Target: retroviral aspartyl protease, from Archaea (possibly one domain of the full protein).

Target sequence: MELHEKVKFNGFEIDCEVDTGTNYTVFKRDIFKKAGVKPVKKIKAIFADGREKEVNAYVEQIEIRGCKLPPVILVEGEQNLLGHNVLQQLGAVIDEKKGKIIYRVCPSEIPKI

Starting binder, a nanobody numbered sequentially along its chain: EVQLVESGGGLVQAGGSLGLSCSASGLTSSILAMGWYRQAPGKQREFVARISYYGNTKYADTVKGRFTISRDNAKNTVYLQMNSLKPEDTAVYYCSSLTIGNRLYWGQGTLVTVSS

The two are predicted to dock like this:
Amino acid sequence: MELHEKVKFNGFEIDCEVDTGTNYTVFKRDIFKKAGVKPVKKIKAIFADGREKEVNAYVEQIEIRGCKLPPVILVEGEQNLLGHNVLQQLGAVIDEKKGKIIYRVCPSEIPKI
Amino acid sequence: EVQLVESGGGLVQAGGSLGLSCSASGLTSSILAMGWYRQAPGKQREFVARISYYGNTKYADTVKGRFTISRDNAKNTVYLQMNSLKPEDTAVYYCSSLTIGNRLYWGQGTLVTVSS
Repeated sequence: MELHEKVKFNGFEIDCEVDTGTNYTVFKRDIFKKAGVKPVKKIKAIFADGREKEVNAYVEQIEIRGCKLPPVILVEGEQNLLGHNVLQQLGAVIDEKKGKIIYRVCPSEIPKI
Repeated sequence: EVQLVESGGGLVQAGGSLGLSCSASGLTSSILAMGWYRQAPGKQREFVARISYYGNTKYADTVKGRFTISRDNAKNTVYLQMNSLKPEDTAVYYCSSLTIGNRLYWGQGTLVTVSS
């Protein structure tokens, strides 16, 4: 079963495959170029096939289903993937009977202490 | 684990200037960006400024042109120069750090009071 989620980023709406095996959320490089944002550092990302790769990382805000998240780490890749870092913040649960992803939490855009 | 220590808060007259600093210690190699948030009495905490490891900056619209964030990576320290201060800038200012793994760390906060 392949689950997809629409992610809003800098005025773009990006169709991402939900991928619990990837530790960071991934956008294709051209999305970052079109948005005019700059990488913050190269970091090691772990993908679903277990490969580790040094990739450009970005710290940006995204919105999913009207939930504006605090700044998250995004990385460059070959596919648009909604990865573990964002899924964990949303308390994501897969409902296999309905073929849907459920988010249990909308974290504050600016977390409280 | 990262620890953040702010300094530089205080009382200042409207139109004046004040500089804040924040030093990070611990696992500082994991830091991707550092920044400032503030919380005025009765309001929610709001973003002020952020600077990335490579020096790219972002500012809230309410502070653009008046505040400048800078950093010294060798000292793992960020600075917030606040000019043309207004009573609306009165708040507790919190240093923040975003690390690998999407972990946010916070300082204890420093109070800035701007009198008219």

Every structure and every effect on binding described here was computed by a structure prediction model; nothing was measured in a laboratory.

### Candidate 1: Arg50Asn with Tyr53Trp

Is the Arg50Asn, Tyr53Trp variant, with both substitutions in CDR2, a stronger or weaker binder than the starting design?

Prediction: Stronger. Arg50 makes only slight contact with the target's Val59 and Pro71, whereas Asn50 sits firmly against Pro71. Tyr53 rests on the target's Lys41, and Trp53 has no steady contact. The pose also shifts: the binder's Leu32 reaches Val40, Ala33 reaches Val59 and Tyr37 reaches Pro70, while Ser52, Tyr54 and Asn56 each give up a contact. Shorter, uncharged Asn may suit this nonpolar spot better than Arg, but the two substitutions are not separated. Both carry forward into the running best.

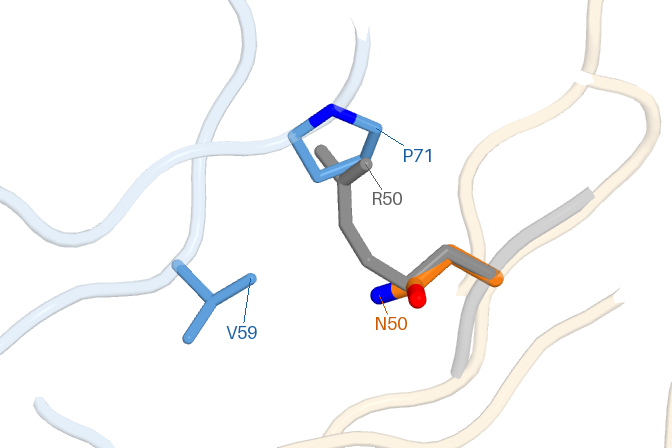
Close-up of Arg50Asn, with the old side chain in gray, the new one in orange and the target's Val59 and Pro71 in blue. Dashes in these pictures mark polar contacts in a single prediction; the text goes by what most predictions agree on, which may be fewer bonds.

### Candidate 2: Gly101Lys

How is the thermodynamic favourability of binding affected by Gly101Lys, in CDR3?

Prediction: It goes down, by a large margin. In the running best, the backbone of Gly101 hydrogen-bonds to the target's Tyr24. With Lys101 the model finds no arrangement it trusts, so no replacement contact can be described. A long, charged side chain is probably hard to fit where glycine has none. The substitution is dropped.

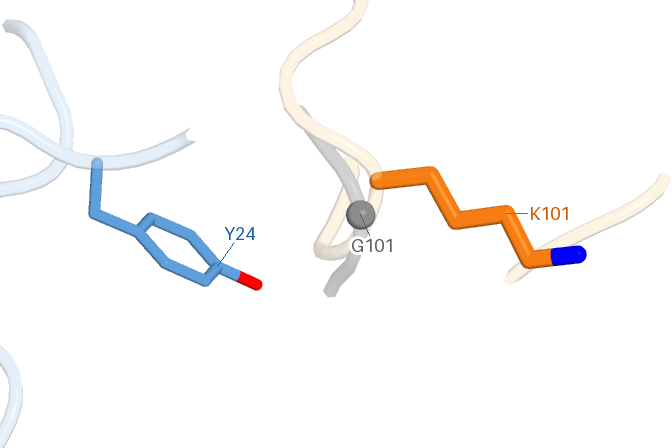
Close-up of Gly101Lys beside the target's Tyr24.

### Candidate 3: Leu98Val with Gly101Met

Say what Leu98Val and Gly101Met, both in CDR3, do together to the interaction with the target.

Prediction: They loosen the interaction severely. Leu98 lies against the target's Val59, Val72 and Ile73, a nonpolar patch, and the Gly101 backbone bonds to Tyr24. Neither contact can be traced in the variant, whose pose is unreliable. Val is smaller than Leu and Met is far bulkier than Gly, so either change could plausibly hurt; the pair does not show which does. The running best is unchanged.

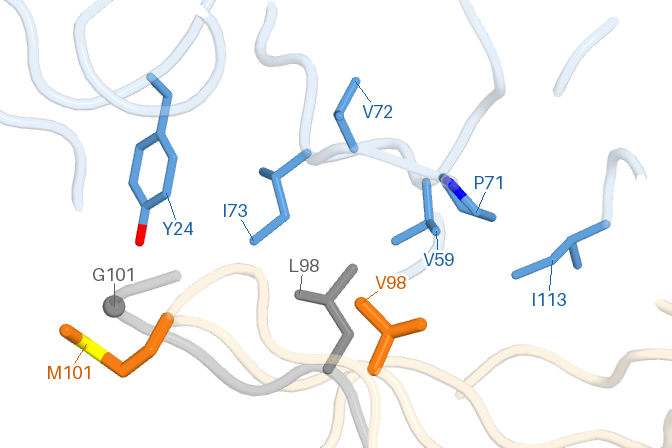
Close-up of Leu98Val and Gly101Met, with the target's Tyr24, Val59, Pro71, Val72, Ile73 and Ile113.

### Candidate 4: Ser29Asp with Asn56Tyr

If Ser29Asp in CDR1 and Asn56Tyr in CDR2 went into the binder, would the complex with the target be more or less stable?

Prediction: Less stable, by a wide margin. Ser29 uses its backbone to hydrogen-bond to the target's Lys41, and Asn56 only grazes Glu60. The model gives no dependable pose for the variant. Asp's negative charge might have been expected to suit Lys41, so simple charge matching does not explain the result, and the two effects cannot be told apart. Neither substitution is kept.

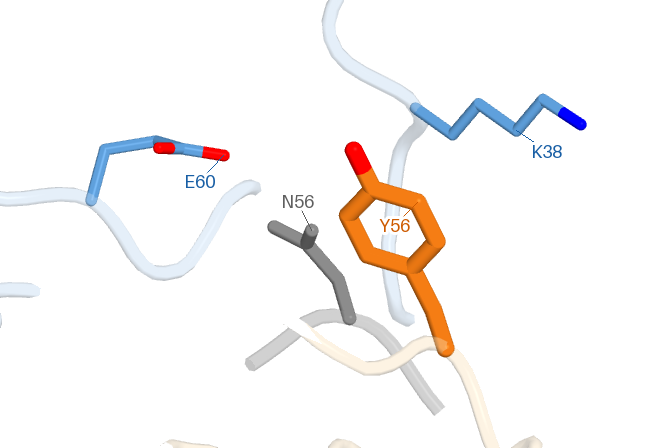
Close-up of Asn56Tyr, with the target's Lys38 and Glu60.

### Candidate 5: Leu98Val with Thr99Arg

Would the Leu98Val, Thr99Arg variant, changed at two neighbouring CDR3 positions, bind the target less well than the running best?

Prediction: Yes, much less well. Leu98 covers the target's Val59, Val72 and Ile73, while Thr99 has only a light contact with Ile73. No credible placement emerges for Val98 or Arg99. A large positive charge beside this nonpolar patch is a likely liability, though the smaller Val98 may contribute too. The running best stands.

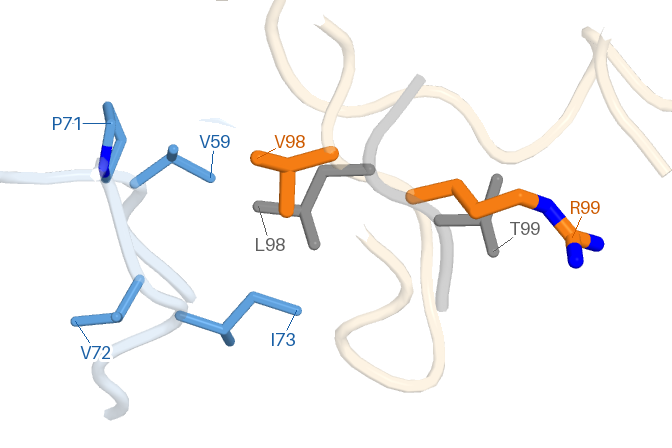
Close-up of Leu98Val and Thr99Arg, with the target's Val59, Pro71, Val72 and Ile73.

### Candidate 6: Ser29Leu

Is the Ser29Leu variant, altered in CDR1, a stronger or weaker binder than the running best?

Prediction: Weaker, and greatly so. Ser29 meets the target's Lys41 through a backbone hydrogen bond, which Leu could in principle also make. Even so, the model loses confidence in the whole pose. The known contacts do not explain why, since the serine side chain has no listed role. Ser29 stays.

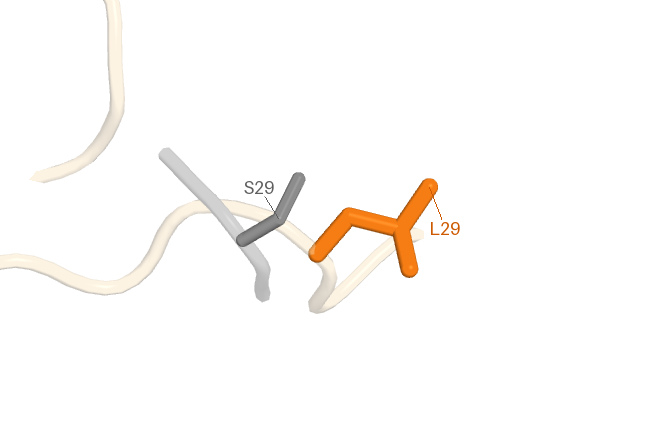
Close-up of Ser29Leu laid onto the earlier design's pose, with no target residue close enough to be drawn.

### Candidate 7: Ser52Gly with Asn102Asp

How is the thermodynamic favourability of binding affected by Ser52Gly in CDR2 together with Asn102Asp in CDR3?

Prediction: It goes down sharply. Ser52 has just a faint contact with the target's Val40; Asn102 sits against Ile73 and Asn85. The variant's interface cannot be modelled with confidence. Asp is close to Asn in size but brings a negative charge, which may be unwelcome here, yet Ser52Gly could share the blame. Both substitutions are set aside.

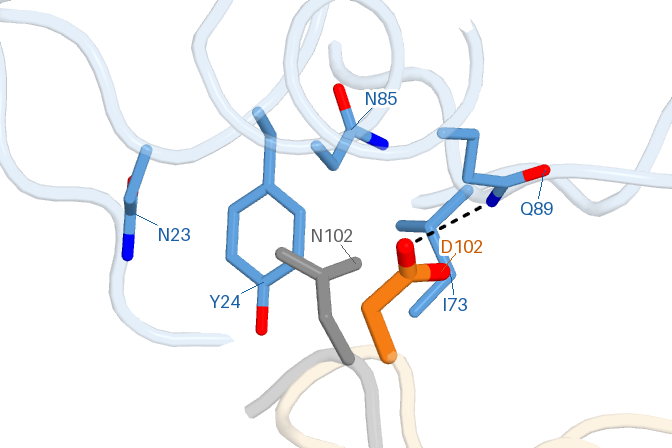
Close-up of Asn102Asp, with the target's Asn23, Tyr24, Ile73, Asn85 and Gln89.

### Candidate 8: Ser52Met

Say what Ser52Met, in CDR2, does to the interaction with the target.

Prediction: It loosens the interaction drastically. Small Ser52 lies at the edge of contact with the target's Val40. Met offers more nonpolar surface, but no trustworthy pose shows it being used. The likeliest reading is that there is little room for a long side chain. The running best keeps Ser52.

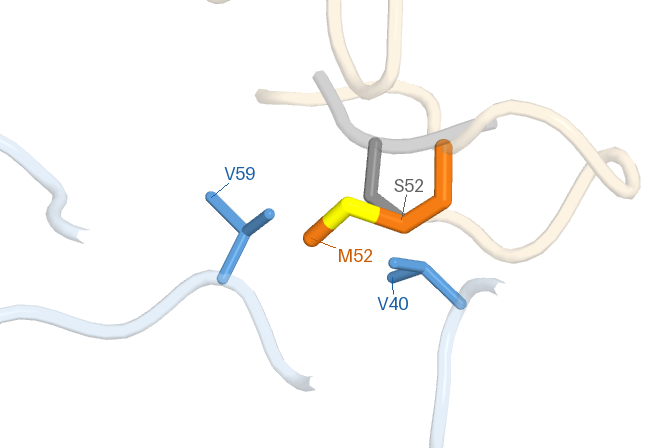
Close-up of Ser52Met, with the target's Val40 and Val59.

### Candidate 9: Leu32Val

If Leu32Val, in CDR1, went into the binder, would the complex with the target be more or less stable?

Prediction: Less stable. The contacts alone would not suggest it: Val32 keeps Leu32's neighbours on the target, Val40, Lys41 and Ile73, and adds Val59. The binder's Tyr54 even gains a side-chain hydrogen bond to the backbone of Val40, and the binder's Lys64 no longer sits near the target's like-charged Lys68. Perhaps the smaller Val simply fills the site less well. Leu32 remains.

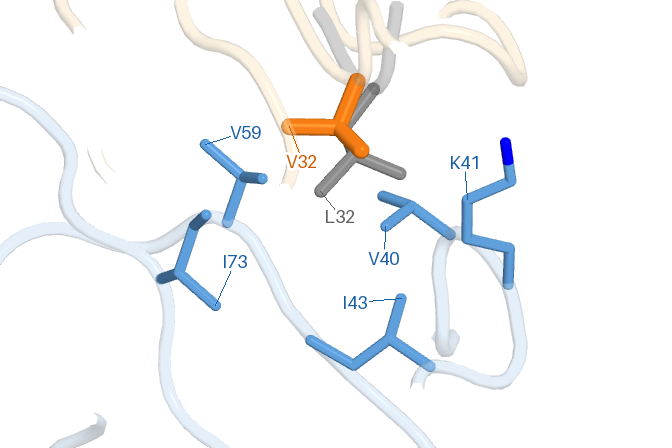
Close-up of Leu32Val, with the target's Val40, Lys41, Ile43, Val59 and Ile73.

### Candidate 10: Gly101Asp

Would the Gly101Asp variant, altered in CDR3, bind the target less well than the running best?

Prediction: Yes, less well. Asp101 has no steady contact, and the bond to the target's Tyr24 passes to the backbone of the binder's Ile100. The pose moves: Ser52 gains Val40 and Tyr54 gains Lys41, but Ser29 loses its bond to Lys41, and Tyr37 and Phe47 both leave Pro70. As with Lys101, a side chain probably disturbs a place that suits glycine. The running best is retained.

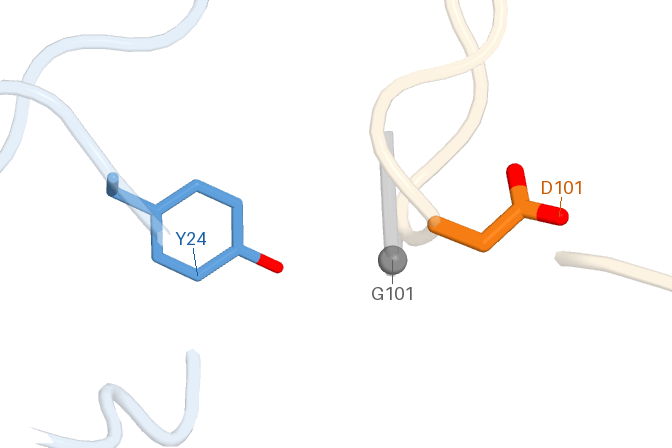
Close-up of Gly101Asp beside the target's Tyr24.

### Candidate 11: Tyr54Ile

Is the Tyr54Ile variant, altered in CDR2, a stronger or weaker binder than the running best?

Prediction: Stronger, by a large margin. Tyr54 lies against the target's Pro39 and Val40; Ile54 keeps Val40 and trades Pro39 for Lys38. A compact, wholly nonpolar side chain plausibly suits Val40, but so modest a change in contacts does not account for the size of the gain. Ile54 joins the running best.

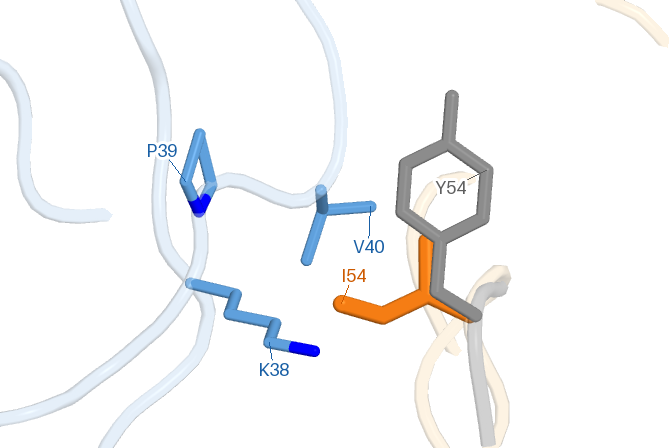
Close-up of Tyr54Ile, with the target's Lys38, Pro39 and Val40.

### Candidate 12: Leu32Phe

How is the thermodynamic favourability of binding affected by Leu32Phe, in CDR1?

Prediction: It goes up. Leu32 touches the target's Val40, Lys41 and Ile73; Phe32 holds all three and adds Ile43, Ala57 and Val59. Nearby, Ile31 gains a backbone hydrogen bond to Lys41, Trp53 settles on Lys41, and the Asn102 side chain bonds to the backbone of Ile73, while Ile100 leaves Ile43. The larger aromatic ring probably covers more of this nonpolar surface. Phe32 enters the running best.

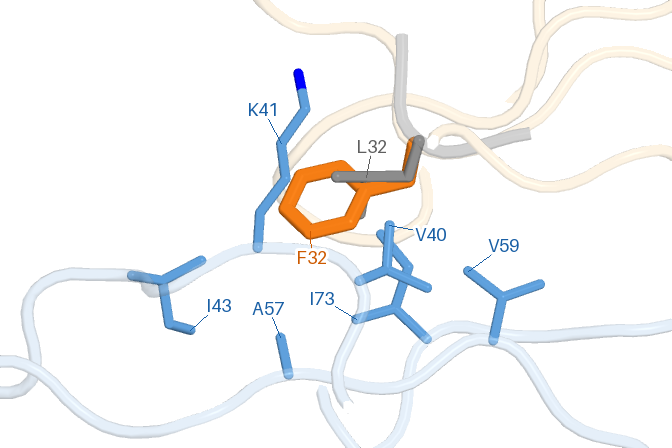
Close-up of Leu32Phe, with the target's Val40, Lys41, Ile43, Ala57, Val59 and Ile73.

### Candidate 13: Ala33Gly

Say what Ala33Gly, in CDR1, does to the interaction with the target.

Prediction: Nothing notable; the interaction holds. Ala33 touches the target's Val59, and Gly33 does not. The binder's Ser52 picks up Val59 instead, which may offset the loss of a very small side chain. With no clear gain, Ala33 stays in the running best.

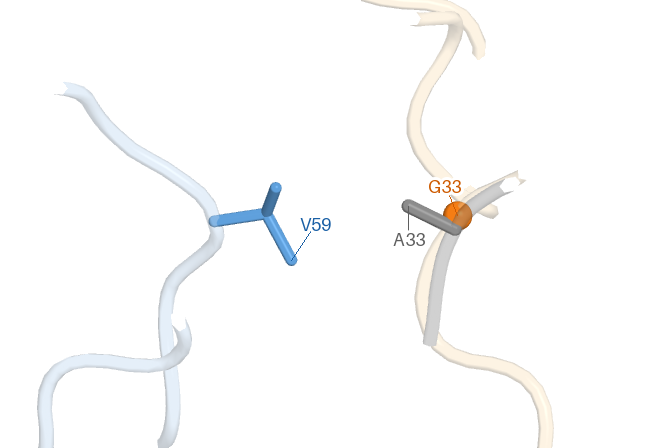
Close-up of Ala33Gly beside the target's Val59.

### Candidate 14: Ser29Tyr

If Ser29Tyr, in CDR1, went into the binder, would the complex with the target be more or less stable?

Prediction: About equally stable. The backbone hydrogen bond to the target's Lys41 is present with Ser29 and with Tyr29 alike. That bond does not depend on the side chain's identity, which fits the even result, though it leaves the poor showing of Leu29 unexplained. The running best keeps Ser29.

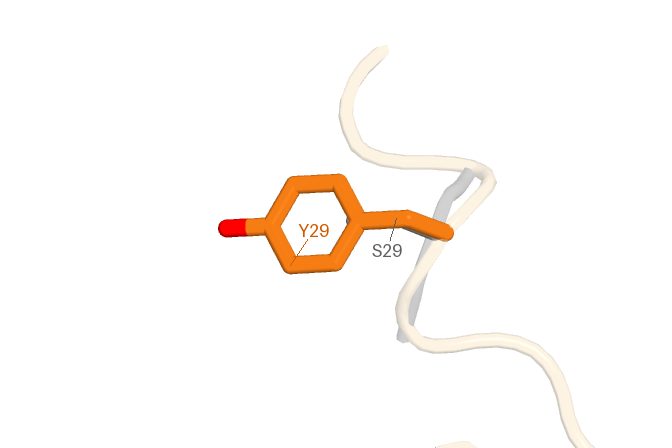
Close-up of Ser29Tyr, with no target residue close enough to be drawn.

### Candidate 15: Asn102Val

Would the Asn102Val variant, altered in CDR3, bind the target less well than the running best?

Prediction: Yes, far less well. The Asn102 side chain hydrogen-bonds to the backbone of the target's Asn23 and Ile73, and its own backbone bonds to Asn85. Val102 makes none of these bonds, although it touches Asn23, Tyr24, Ile73 and Asn85. Val's side chain cannot hydrogen-bond, and the added nonpolar contact apparently does not compensate. Asn102 is retained.

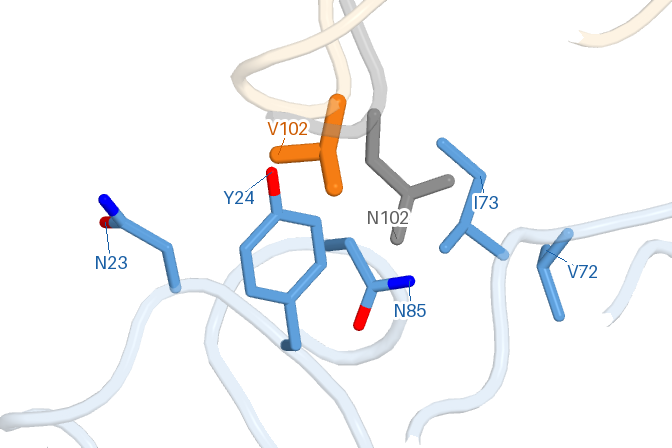
Close-up of Asn102Val, with the target's Asn23, Tyr24, Val72, Ile73 and Asn85.

### Candidate 16: Asn50Trp

Is the Asn50Trp variant, altered in CDR2, a stronger or weaker binder than the running best?

Prediction: Weaker, by a large margin. Both Asn50 and Trp50 lie against the target's Pro71. With Trp, however, the binder's Phe47 loses Pro70 and Pro71, while Tyr37 and Arg45 turn to Ile110, and Arg45 also to Ile113. The bulky ring probably crowds its neighbours out of place. Asn50 stays.

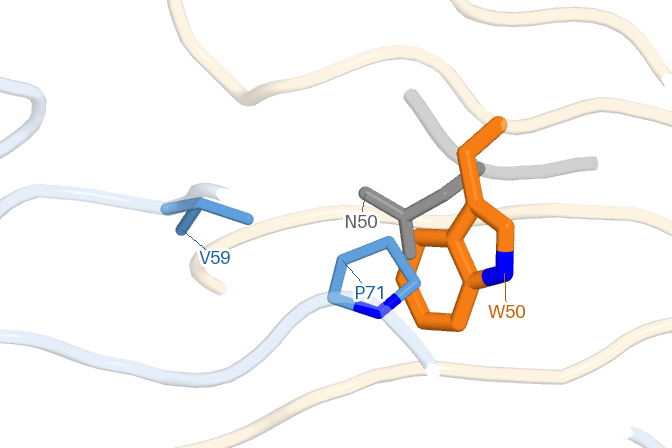
Close-up of Asn50Trp, with the target's Val59 and Pro71.

### Candidate 17: Trp53Phe

How is the thermodynamic favourability of binding affected by Trp53Phe, in CDR2?

Prediction: It is unaffected, or nearly so. Trp53 and Phe53 both rest on the target's Lys41. Either aromatic ring seems able to cover the lysine, so Trp's extra size appears to add little. The running best keeps Trp53.

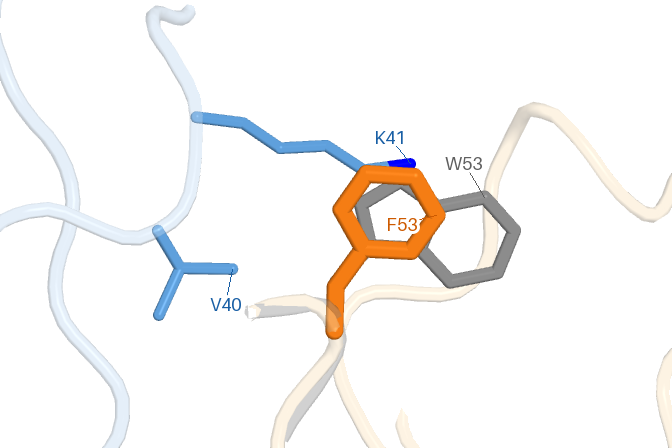
Close-up of Trp53Phe, with the target's Val40 and Lys41.

### Candidate 18: Ser29Met

Say what Ser29Met, in CDR1, does to the interaction with the target.

Prediction: It loosens the interaction severely. The backbone bond from Ser29 to the target's Lys41 can no longer be placed, because the model reaches no reliable pose. Met resembles Leu in being nonpolar and flexible, and it fares as badly, but the contacts do not say why Tyr is tolerated and these two are not. Ser29 remains.

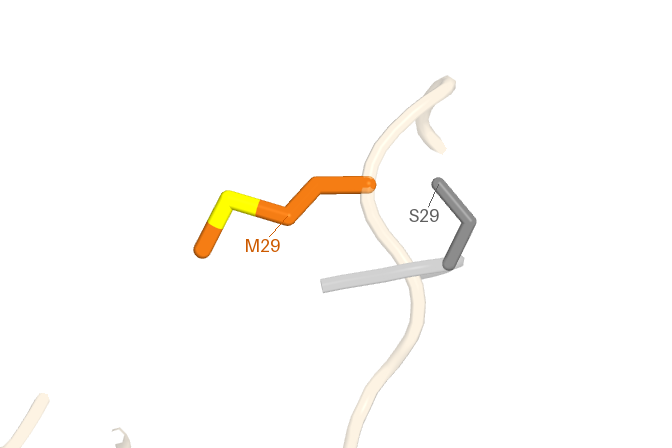
Close-up of Ser29Met laid onto the earlier design's pose, with no target residue close enough to be drawn.

### The overall best

The best design combines Arg50Asn, Tyr53Trp, Tyr54Ile and Leu32Phe, and is predicted to bind far better than the starting design.

Final sequence: EVQLVESGGGLVQAGGSLGLSCSASGLTSSIFAMGWYRQAPGKQREFVANISWIGNTKYADTVKGRFTISRDNAKNTVYLQMNSLKPEDTAVYYCSSLTIGNRLYWGQGTLVTVSS

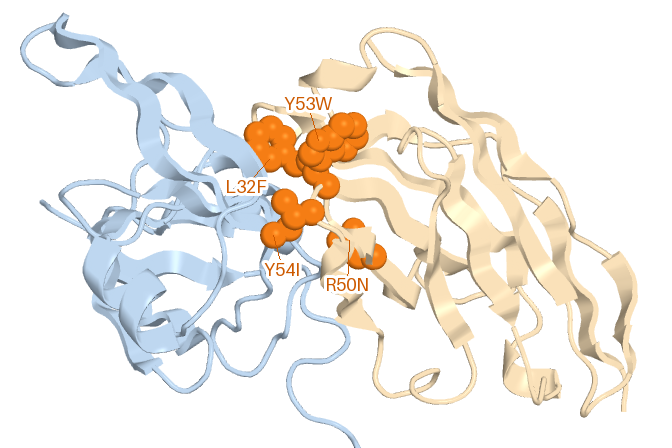
The whole final complex, with the target in pale blue, the binder in pale orange and the side chains that differ from the start as orange spheres.

### What this target wants from a binder

The predictions favor a large nonpolar side chain at position 32, where Phe outdoes Leu and Leu outdoes Val against the target's patch of Val40, Ile43, Ala57, Val59 and Ile73. Position 54 favors compact, nonpolar Ile beside Val40. Position 53 accepts either Trp or Phe over Lys41.

Position 102 needs Asn, whose side chain bonds to the target's backbone; Val fails there, and Asp does poorly in a pair. Position 101 favors Gly: Lys and Asp both hurt, and Met does poorly alongside Leu98Val. At position 50, Asn works and Trp is too much; the gain over Arg came with a second substitution.

Leu98 looks worth keeping on the patch formed by Val59, Val72 and Ile73, though Val was only tried in pairs. Ser52 is best left small, since Met fails; Gly remains unresolved. At position 29, Ser and Tyr serve while Leu and Met do not, for reasons the contacts leave open. Above all, the predictions advise against bulk or charge at the tight CDR3 tip, and against trading Asn102's hydrogen bonds for nonpolar contact.